Redesigning a nanobody against a STAS-like domain-containing protein

The target is a STAS-like domain-containing protein from Gammaproteobacteria: MMQTIYVKDFSQYPGPRYIKDGKASGEEFRDTILIPAIRKDPSLILNLDGTEGYGSSFLEETFGGAIRKGIEAEVILNIVNNLVSEDDPDIIYEIKNYVEKEIGIQMSKGQ

The starting nanobody, numbered sequentially rather than by an antibody scheme, is: QVQLVESGGGLVQAGGSLRLSCAASGRTFSDYTMGWFRQAQGKEREFVATISQFVGLTYYTNSVKGRFTISRDDATNTVYLQMNSLKPEDTAIYYCAAAAKLIVSSTPKASQFDYWGQGTQVTVSS

The two are predicted to dock like this:
Amino acid sequence: MMQTIYVKDFSQYPGPRYIKDGKASGEEFRDTILIPAIRKDPSLILNLDGTEGYGSSFLEETFGGAIRKGIEAEVILNIVNNLVSEDDPDIIYEIKNYVEKEIGIQMSKGQ
Amino acid sequence: QVQLVESGGGLVQAGGSLRLSCAASGRTFSDYTMGWFRQAQGKEREFVATISQFVGLTYYTNSVKGRFTISRDDATNTVYLQMNSLKPEDTAIYYCAAAAKLIVSSTPKASQFDYWGQGTQVTVSS
Repeated sequence: MMQTIYVKDFSQYPGPRYIKDGKASGEEFRDTILIPAIRKDPSLILNLDGTEGYGSSFLEETFGGAIRKGIEAEVILNIVNNLVSEDDPDIIYEIKNYVEKEIGIQMSKGQ
Repeated sequence: QVQLVESGGGLVQAGGSLRLSCAASGRTFSDYTMGWFRQAQGKEREFVATISQFVGLTYYTNSVKGRFTISRDDATNTVYLQMNSLKPEDTAIYYCAAAAKLIVSSTPKASQFDYWGQGTQVTVSS
């Protein structure tokens, strides 16, 4: 059974990158919501609808940042390939780009 | 909807080289993970190579590493497979494939790919 997490339940205004930069940061969402939920159910569904938009810094730190924190790339790839964003499908494209870039960085480090 | 057309197949002597092309029409190439699969007579379709959507990460099946090179030209919506040091074991129908999913894997499955070309025959004689 797949668990669904709504980013709007965390914040209507997900914007800054780091906790030090303001409320509802990608760092905060990643560390307090996303990673704990992955530990419980790595096949979870993220629903991005119902916010007042997204900061690019929030998105990059959430998804690219999860890989940097040691979450397996396969888990993050599955999540992003199943993202729900009916309000703005273009942010799925943006998120996929961030994830592929971070995977490429991690591969170069593993050499 | 994307349509894929392979070309460049043919008969070549062992040790020779061949370059396959796959032209895409419809949506732009940058929206897809692109790949090559092959099917020898009497065998299942097998993964050969993939190239990712954004930064061009590449993966190859072990039997072709160092001999085959996948590349993409998003300006012309074309993906290529440069095949060097060909062996009789490389004889197969080669298929171009496209996936809307982001696939970054050394063992991608054919079921993950949404669009397929008609195939082009490569025959490597001894």

All structures and binding changes described here are computed predictions, not measurements.

Variant 1. The binder's Leu102 and Val104, both in the CDR3 loop, go to Pro, and the variant scores far below the starting design, our first parent. In the parent, Leu102 rests against the target's Leu77, Lys96 and Glu100 and hydrogen-bonds through its backbone to Asn81, while Val104 meets Leu77 and Ile103. The variant cannot be placed reliably. Proline restricts the backbone and lacks an amide hydrogen, so either swap could distort the loop.

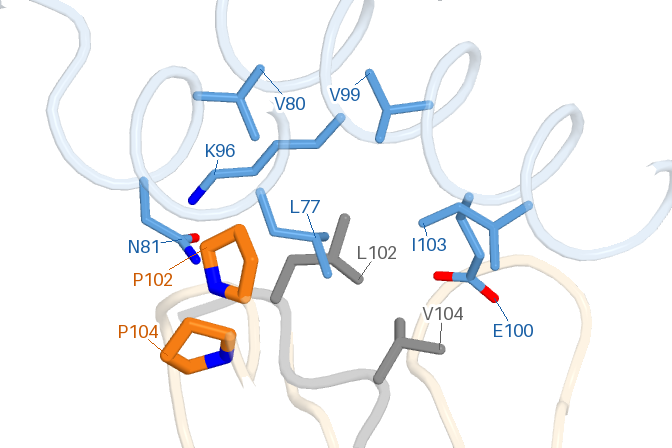
Leu102 to Pro and Val104 to Pro, laid onto the parent's pose near target Leu77, Asn81 and Ile103, with old side chains gray, new ones orange and target residues blue. Dashes in these pictures mark polar contacts in a single prediction; the text counts only contacts that most of the models share.

Variant 2. Swapping the binder's Leu57, in CDR2, to Asn is predicted to weaken binding. The leucine lies along the target's Glu100, Gly104 and Met107, and with asparagine no dependable binding arrangement emerges. The two side chains are similar in size, which suggests that this stretch of helix prefers a nonpolar partner.

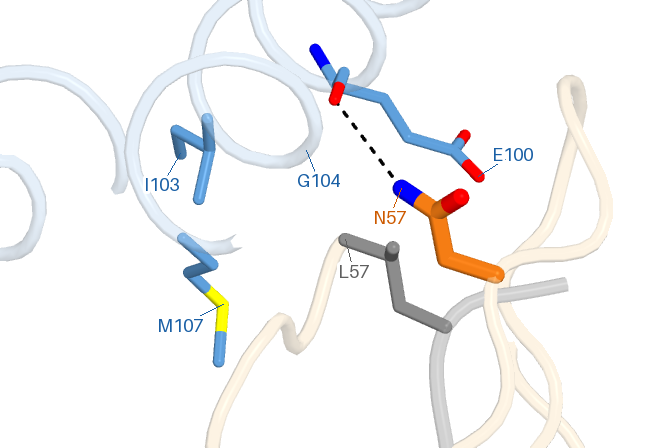
Leu57 to Asn, beside target Glu100, Gly104 and Met107.

Variant 3. With the binder's Ser30 to Gly in CDR1 and Phe54 to Tyr in CDR2, the score is about level with the parent's. Neither residue at position 30 touches the target consistently. Tyr54 keeps the phenylalanine's packing against the target's Lys96, Asn97 and Glu100, and its backbone hydrogen bond to Glu100, but loses Tyr93. Keeping an aromatic ring may be what matters. The parent stays.

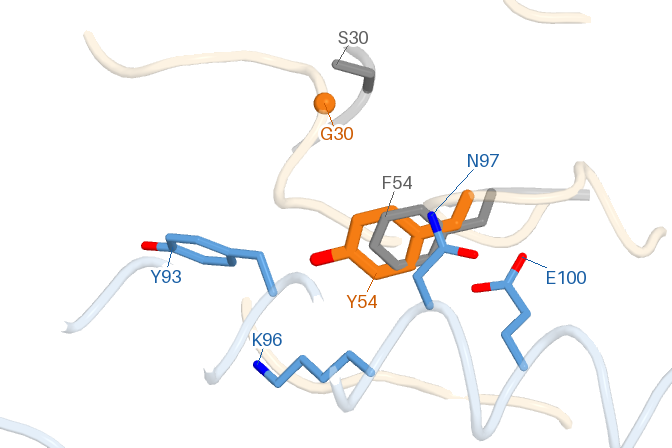
Phe54 to Tyr and Ser30 to Gly, with target Tyr93, Lys96, Asn97 and Glu100.

Variant 4. The binder's Lys101 to Asp and Val104 to Pro, both in CDR3, are together predicted to impair binding severely. Lys101 had leaned on the target's Asn81, and Val104 on Leu77 and Ile103, but the variant's position is uncertain. The charge reversal could be responsible, as could the proline it shares with variant 1.

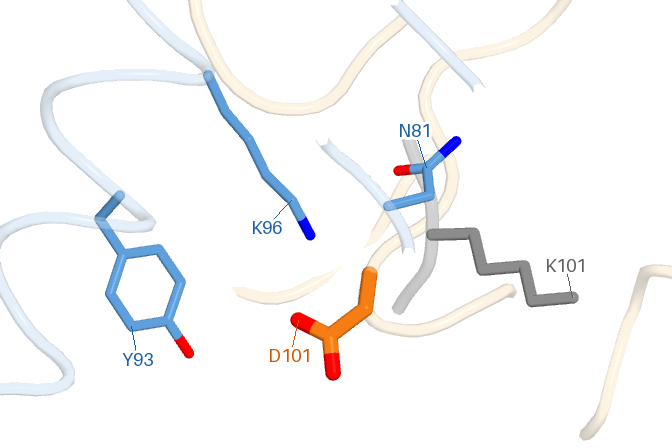
Lys101 to Asp, near target Asn81, Tyr93 and Lys96.

Variant 5. Pairing the binder's Ser30 to Asn with Leu57 to Glu gives a variant that scores below the parent. It yields no trustworthy complex. Ser30 had no stable contact to lose, whereas Glu57 would bring a negative charge close to the target's Glu100 and replace a nonpolar partner of Met107. Position 57 is the likelier cause, in line with variant 2.

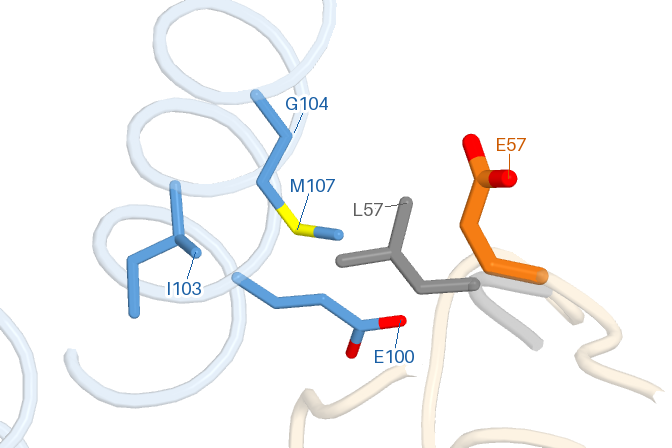
Leu57 to Glu, beside target Glu100, Gly104 and Met107.

Variant 6. The binder's Gln53 to Ile, in CDR2, is predicted to strengthen binding. Both residues make the same backbone hydrogen bond to the target's Glu100, so the contacts do not explain the gain. Isoleucine branches close to the backbone and might steady the loop. This variant becomes the parent.

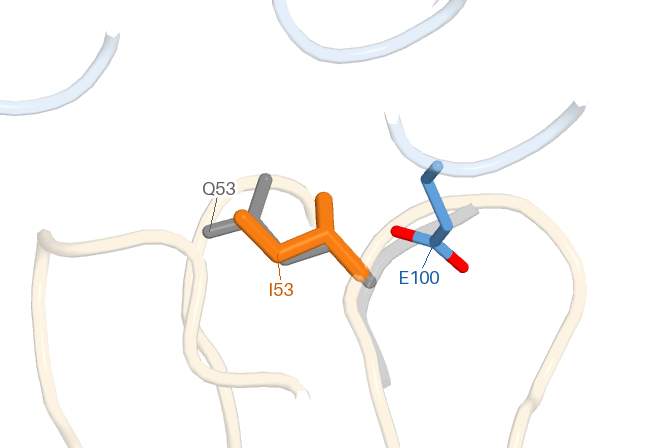
Gln53 to Ile, with target Glu100.

Variant 7. When the binder's Phe54 goes to Val, the score falls far below the parent's. The ring had spread across the target's Tyr93, Lys96, Asn97 and Glu100, and without it the nanobody has no clear placement. Valine is nonpolar too, but probably too small to cover that surface, which tyrosine largely managed.

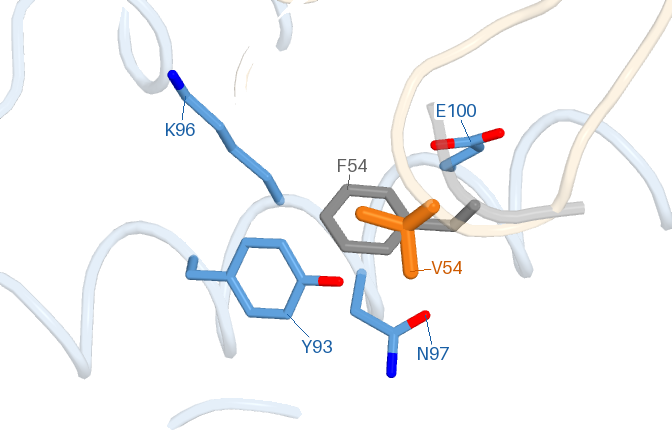
Phe54 to Val, facing target Tyr93, Lys96, Asn97 and Glu100.

Variant 8. Changing the binder's Leu102 to Ile is predicted to weaken binding sharply. Isoleucine retains the packing on the target's Leu77 and Lys96 and the backbone hydrogen bond to Asn81, but no longer reaches Glu100. The binder's Leu57 loses Glu100 as well. Leucine and isoleucine are isomers, so this site appears to select for shape as well as hydrophobicity.

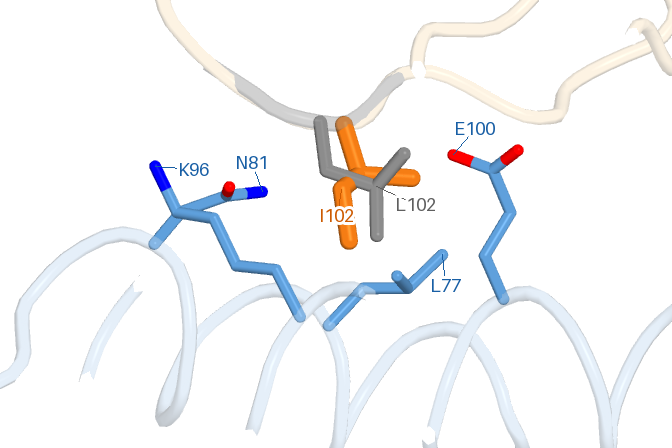
Leu102 to Ile, among target Leu77, Asn81, Lys96 and Glu100.

Variant 9. The binder's Tyr59 to Phe, in CDR2, scores above the parent. Either ring sits against the target's Met107, and the binder's Leu57 slips away from Glu100, so no new contact accounts for the result. Removing the hydroxyl may suit the nonpolar methionine better. Phe59 joins Ile53 in the new parent.

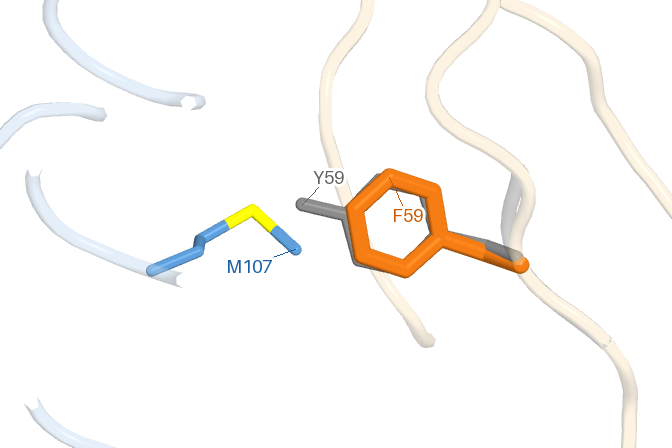
Tyr59 to Phe, against target Met107.

Variant 10. Taking the binder's Ile53 to Tyr is predicted to impair binding. The backbone hydrogen bond to the target's Glu100 gives way to a glancing contact, although the binder's Leu57 regains its packing there. The bulky ring may shift the loop, showing how a side chain could matter even where the backbone makes the contact.

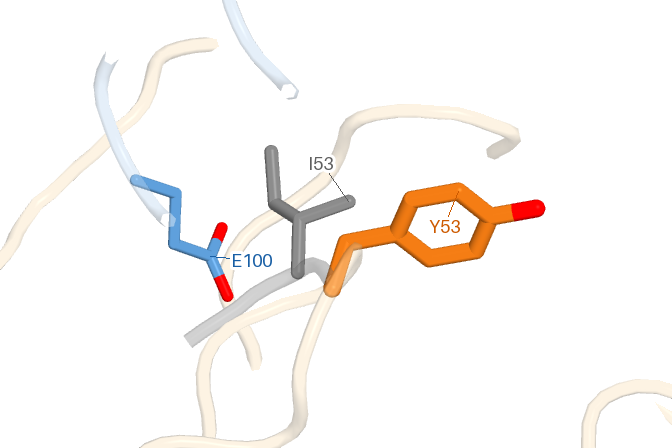
Ile53 to Tyr, with target Glu100.

Variant 11. This variant combines the binder's Phe54 to Asn with Val104 to Met, and it scores far below the parent. Asn54 keeps the backbone hydrogen bond to the target's Glu100 but packs only against Asn97, giving up Tyr93, Lys96 and Glu100. Met104 holds Leu77 and Ile103 and adds Glu100. The lost ring is the more plausible culprit, given variant 7, though the swaps are not separated here.

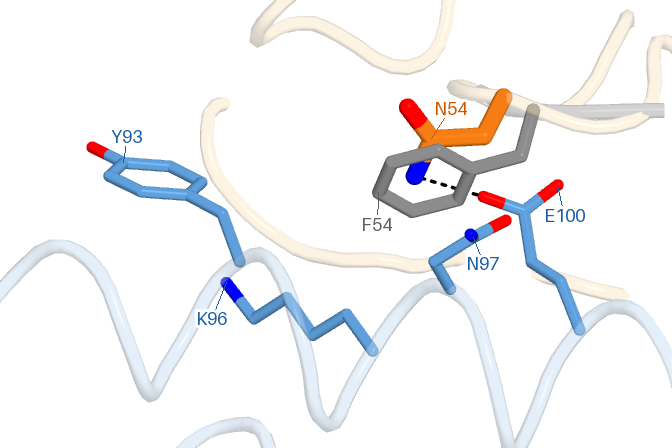
Phe54 to Asn, facing target Tyr93, Lys96, Asn97 and Glu100.

Variant 12. The binder's Phe54 to Gln and Leu102 to His are jointly predicted to weaken binding greatly. No reliable complex is found. Both original side chains cover the target's Lys96 and Glu100, whose carbon stems offer nonpolar surface despite their charged tips. Polar replacements probably suit those stems poorly.

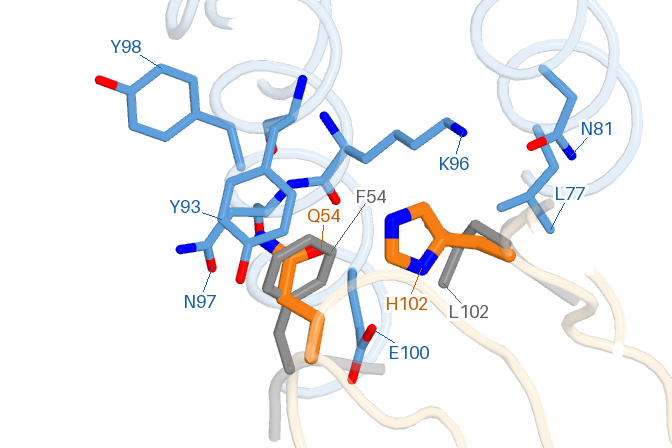
Phe54 to Gln and Leu102 to His, laid onto the parent's pose near target Leu77, Tyr93, Lys96 and Glu100.

Variant 13. With Phe54 to Pro and Leu102 to Arg in the binder, the score drops far below the parent's. The binding geometry is again unresolved. Proline removes the ring and could disrupt the backbone hydrogen bond to the target's Glu100, while arginine brings a long, positive side chain near Leu77 and Lys96. Either might be enough.

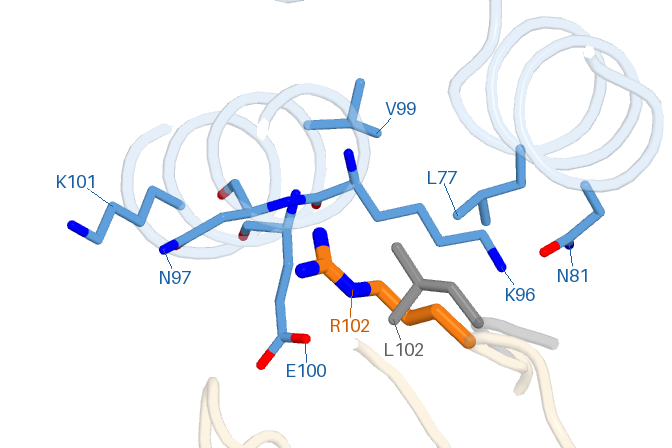
Leu102 to Arg, laid onto the parent's pose near target Leu77, Asn81, Lys96 and Glu100.

Variant 14. Swapping the binder's Phe59 to Asp and Leu102 to Ile is predicted to impair binding heavily. Asp59 has no lasting hold on the target's Met107, and Ile102 again misses Glu100. The binder's Leu57 picks up the target's Ile103, but Val104 loses it, and the binder's Asp31 loses the target's Tyr93. Ile102 was costly by itself in variant 8, so the aspartate's share is unclear.

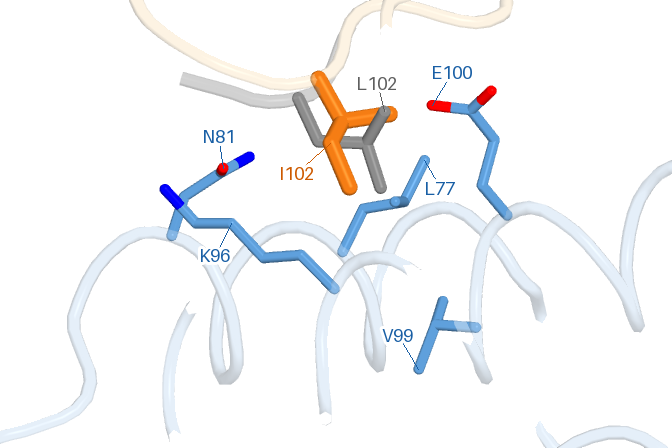
Leu102 to Ile, among target Leu77, Lys96, Val99 and Glu100.

Variant 15. The binder's Leu102 to Asp, on its own, scores far below the parent. The nanobody no longer settles convincingly on the target. A carboxylate is expensive to bury beside the target's Leu77 and could be repelled by Glu100, and any attraction to Lys96 apparently fails to compensate.

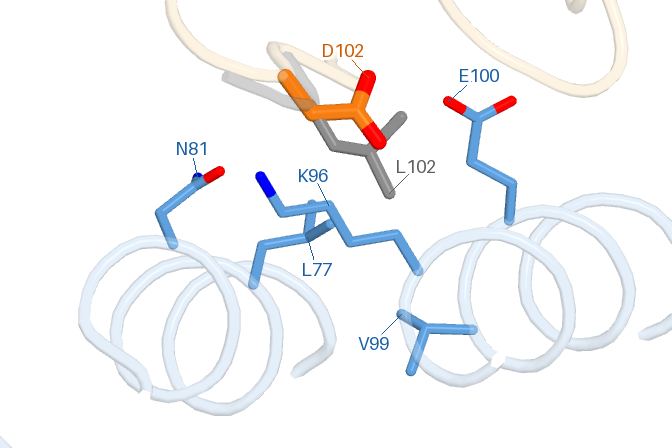
Leu102 to Asp, among target Leu77, Lys96 and Glu100.

Variant 16. The binder's Ser52 to Tyr, in CDR2, together with Leu102 to Thr, is predicted to weaken binding substantially. In the parent, the small serine nestles against the target's Glu100 and hydrogen-bonds to it, while the variant's placement is doubtful. Tyrosine may crowd that spot, and threonine is shorter and more polar than leucine, with isoleucine's early branch.

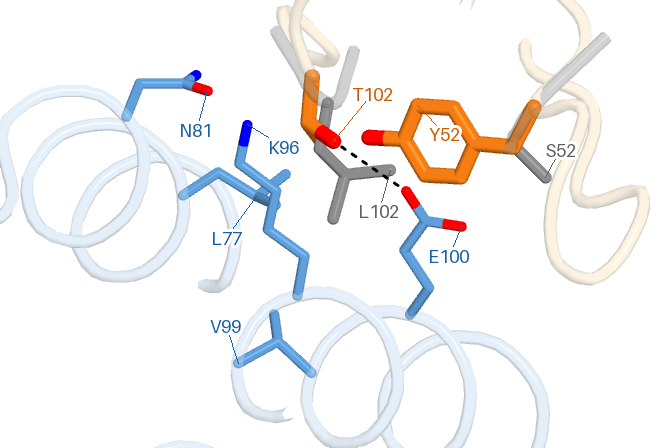
Leu102 to Thr and Ser52 to Tyr, near target Leu77, Lys96 and Glu100.

Variant 17. Putting in the binder's Phe29 to Ile, in CDR1, and Leu57 to Ile is predicted to improve binding. Position 29 makes no persistent contact either way, but its neighbor Ser30 gains a backbone hydrogen bond to the target's Tyr93. Position 57 stays nonpolar and trades the target's Gly104 for Met107. A repositioned CDR1, a better fit at 57, or both could explain the gain. Both swaps pass into the new parent.

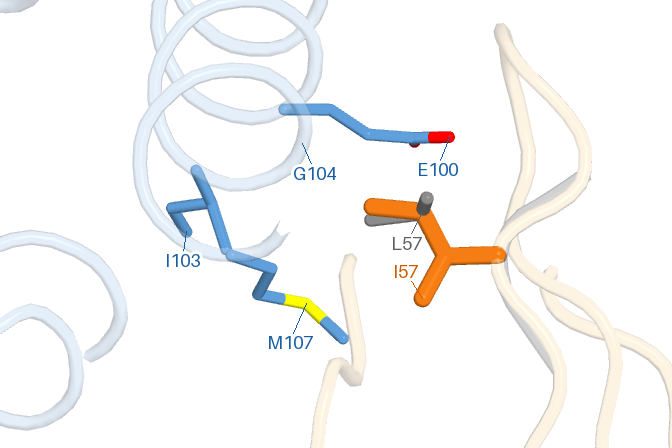
Leu57 to Ile, beside target Glu100, Gly104 and Met107.

Variant 18. The binder's Ser52 to Asn scores far below the parent. Asparagine only grazes the target's Glu100, losing serine's hydrogen bond and packing. The binder's Gly56 and Ile57 form backbone hydrogen bonds to Glu100 instead, and Ile57 packs against it, while the binder's Ala100 loses a backbone hydrogen bond to the target's Lys96. The larger side chain seems to force a rearrangement whose new contacts do not repay the losses.

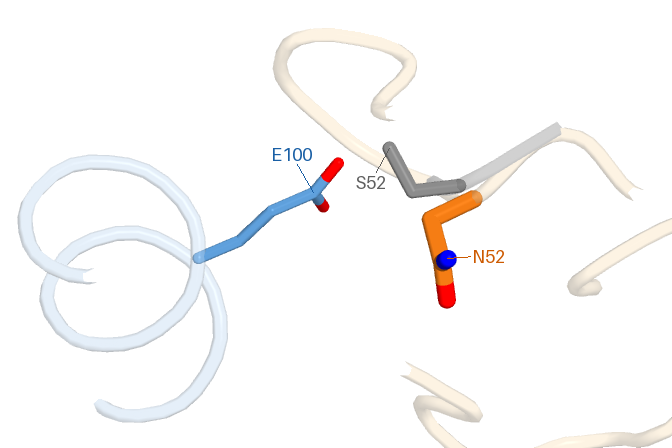
Ser52 to Asn, with target Glu100.

Variant 19. The binder's Val55 to Phe, in CDR2, and Val104 to Leu are together predicted to strengthen binding. Phe55 keeps the backbone hydrogen bond to the target's Glu100 and the packing on its Glu100 and Lys101, and extends to Asn97. Leu104 adds Glu100 to its contacts with Leu77 and Ile103, and the binder's Leu102 now touches the target's Val99. The larger nonpolar side chains probably fill the interface better, though neither can be credited alone. Both are kept.

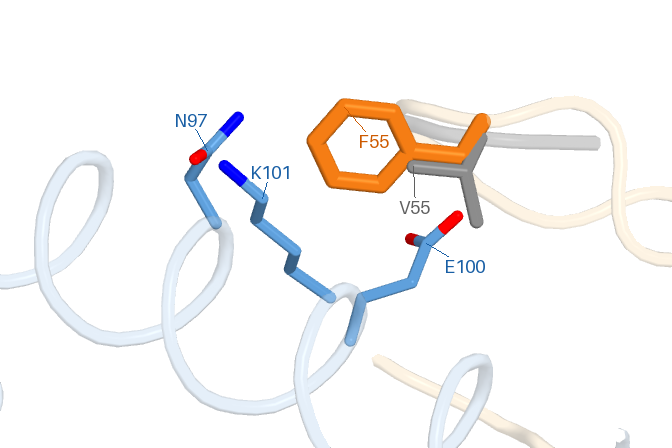
Val55 to Phe, against target Asn97, Glu100 and Lys101.

That last variant is the best overall. It carries Phe29 to Ile, Gln53 to Ile, Val55 to Phe, Leu57 to Ile, Tyr59 to Phe and Val104 to Leu, has a confidently modelled interface and scores far above the start.

Its sequence is: QVQLVESGGGLVQAGGSLRLSCAASGRTISDYTMGWFRQAQGKEREFVATISIFFGITFYTNSVKGRFTISRDDATNTVYLQMNSLKPEDTAIYYCAAAAKLILSSTPKASQFDYWGQGTQVTVSS

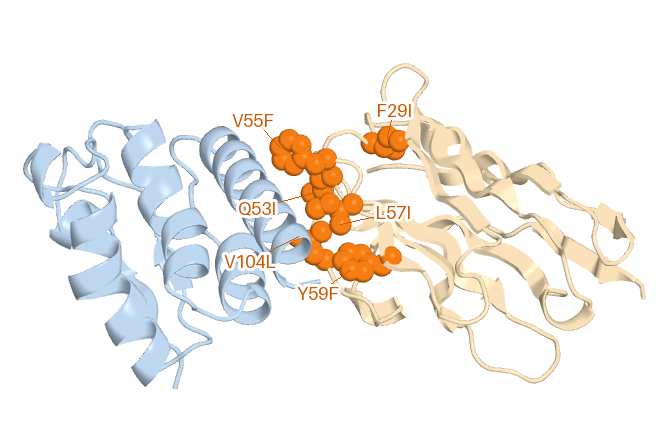
The whole final complex, with the target pale blue, the binder pale orange and side chains that differ from the start as orange spheres.

The predictions favor a binder that surrounds Glu100 on the target's helical face with hydrogen bonds and nonpolar packing. The hydrogen bonds come from the binder's small Ser52 and the backbone of positions 53 to 55, with isoleucine the best residue tried at 53. The packing depends on an aromatic ring at binder position 54, over the target's Lys96 and Asn97, and on leucine at 102, among the target's Leu77, Lys96, Val99 and Glu100.

Around that core, the predictions favor nonpolar binder residues: Ile57 and Phe59 against the target's Met107, Phe55 along its Asn97 and Lys101, and Leu104 against its Leu77 and Ile103. Of these, only Phe59 was tested alone. They argue against enlarging Ser52, putting tyrosine at 53, removing the ring at 54, making 57 polar, introducing proline into the contacting loops, or replacing Leu102, even with its isomer.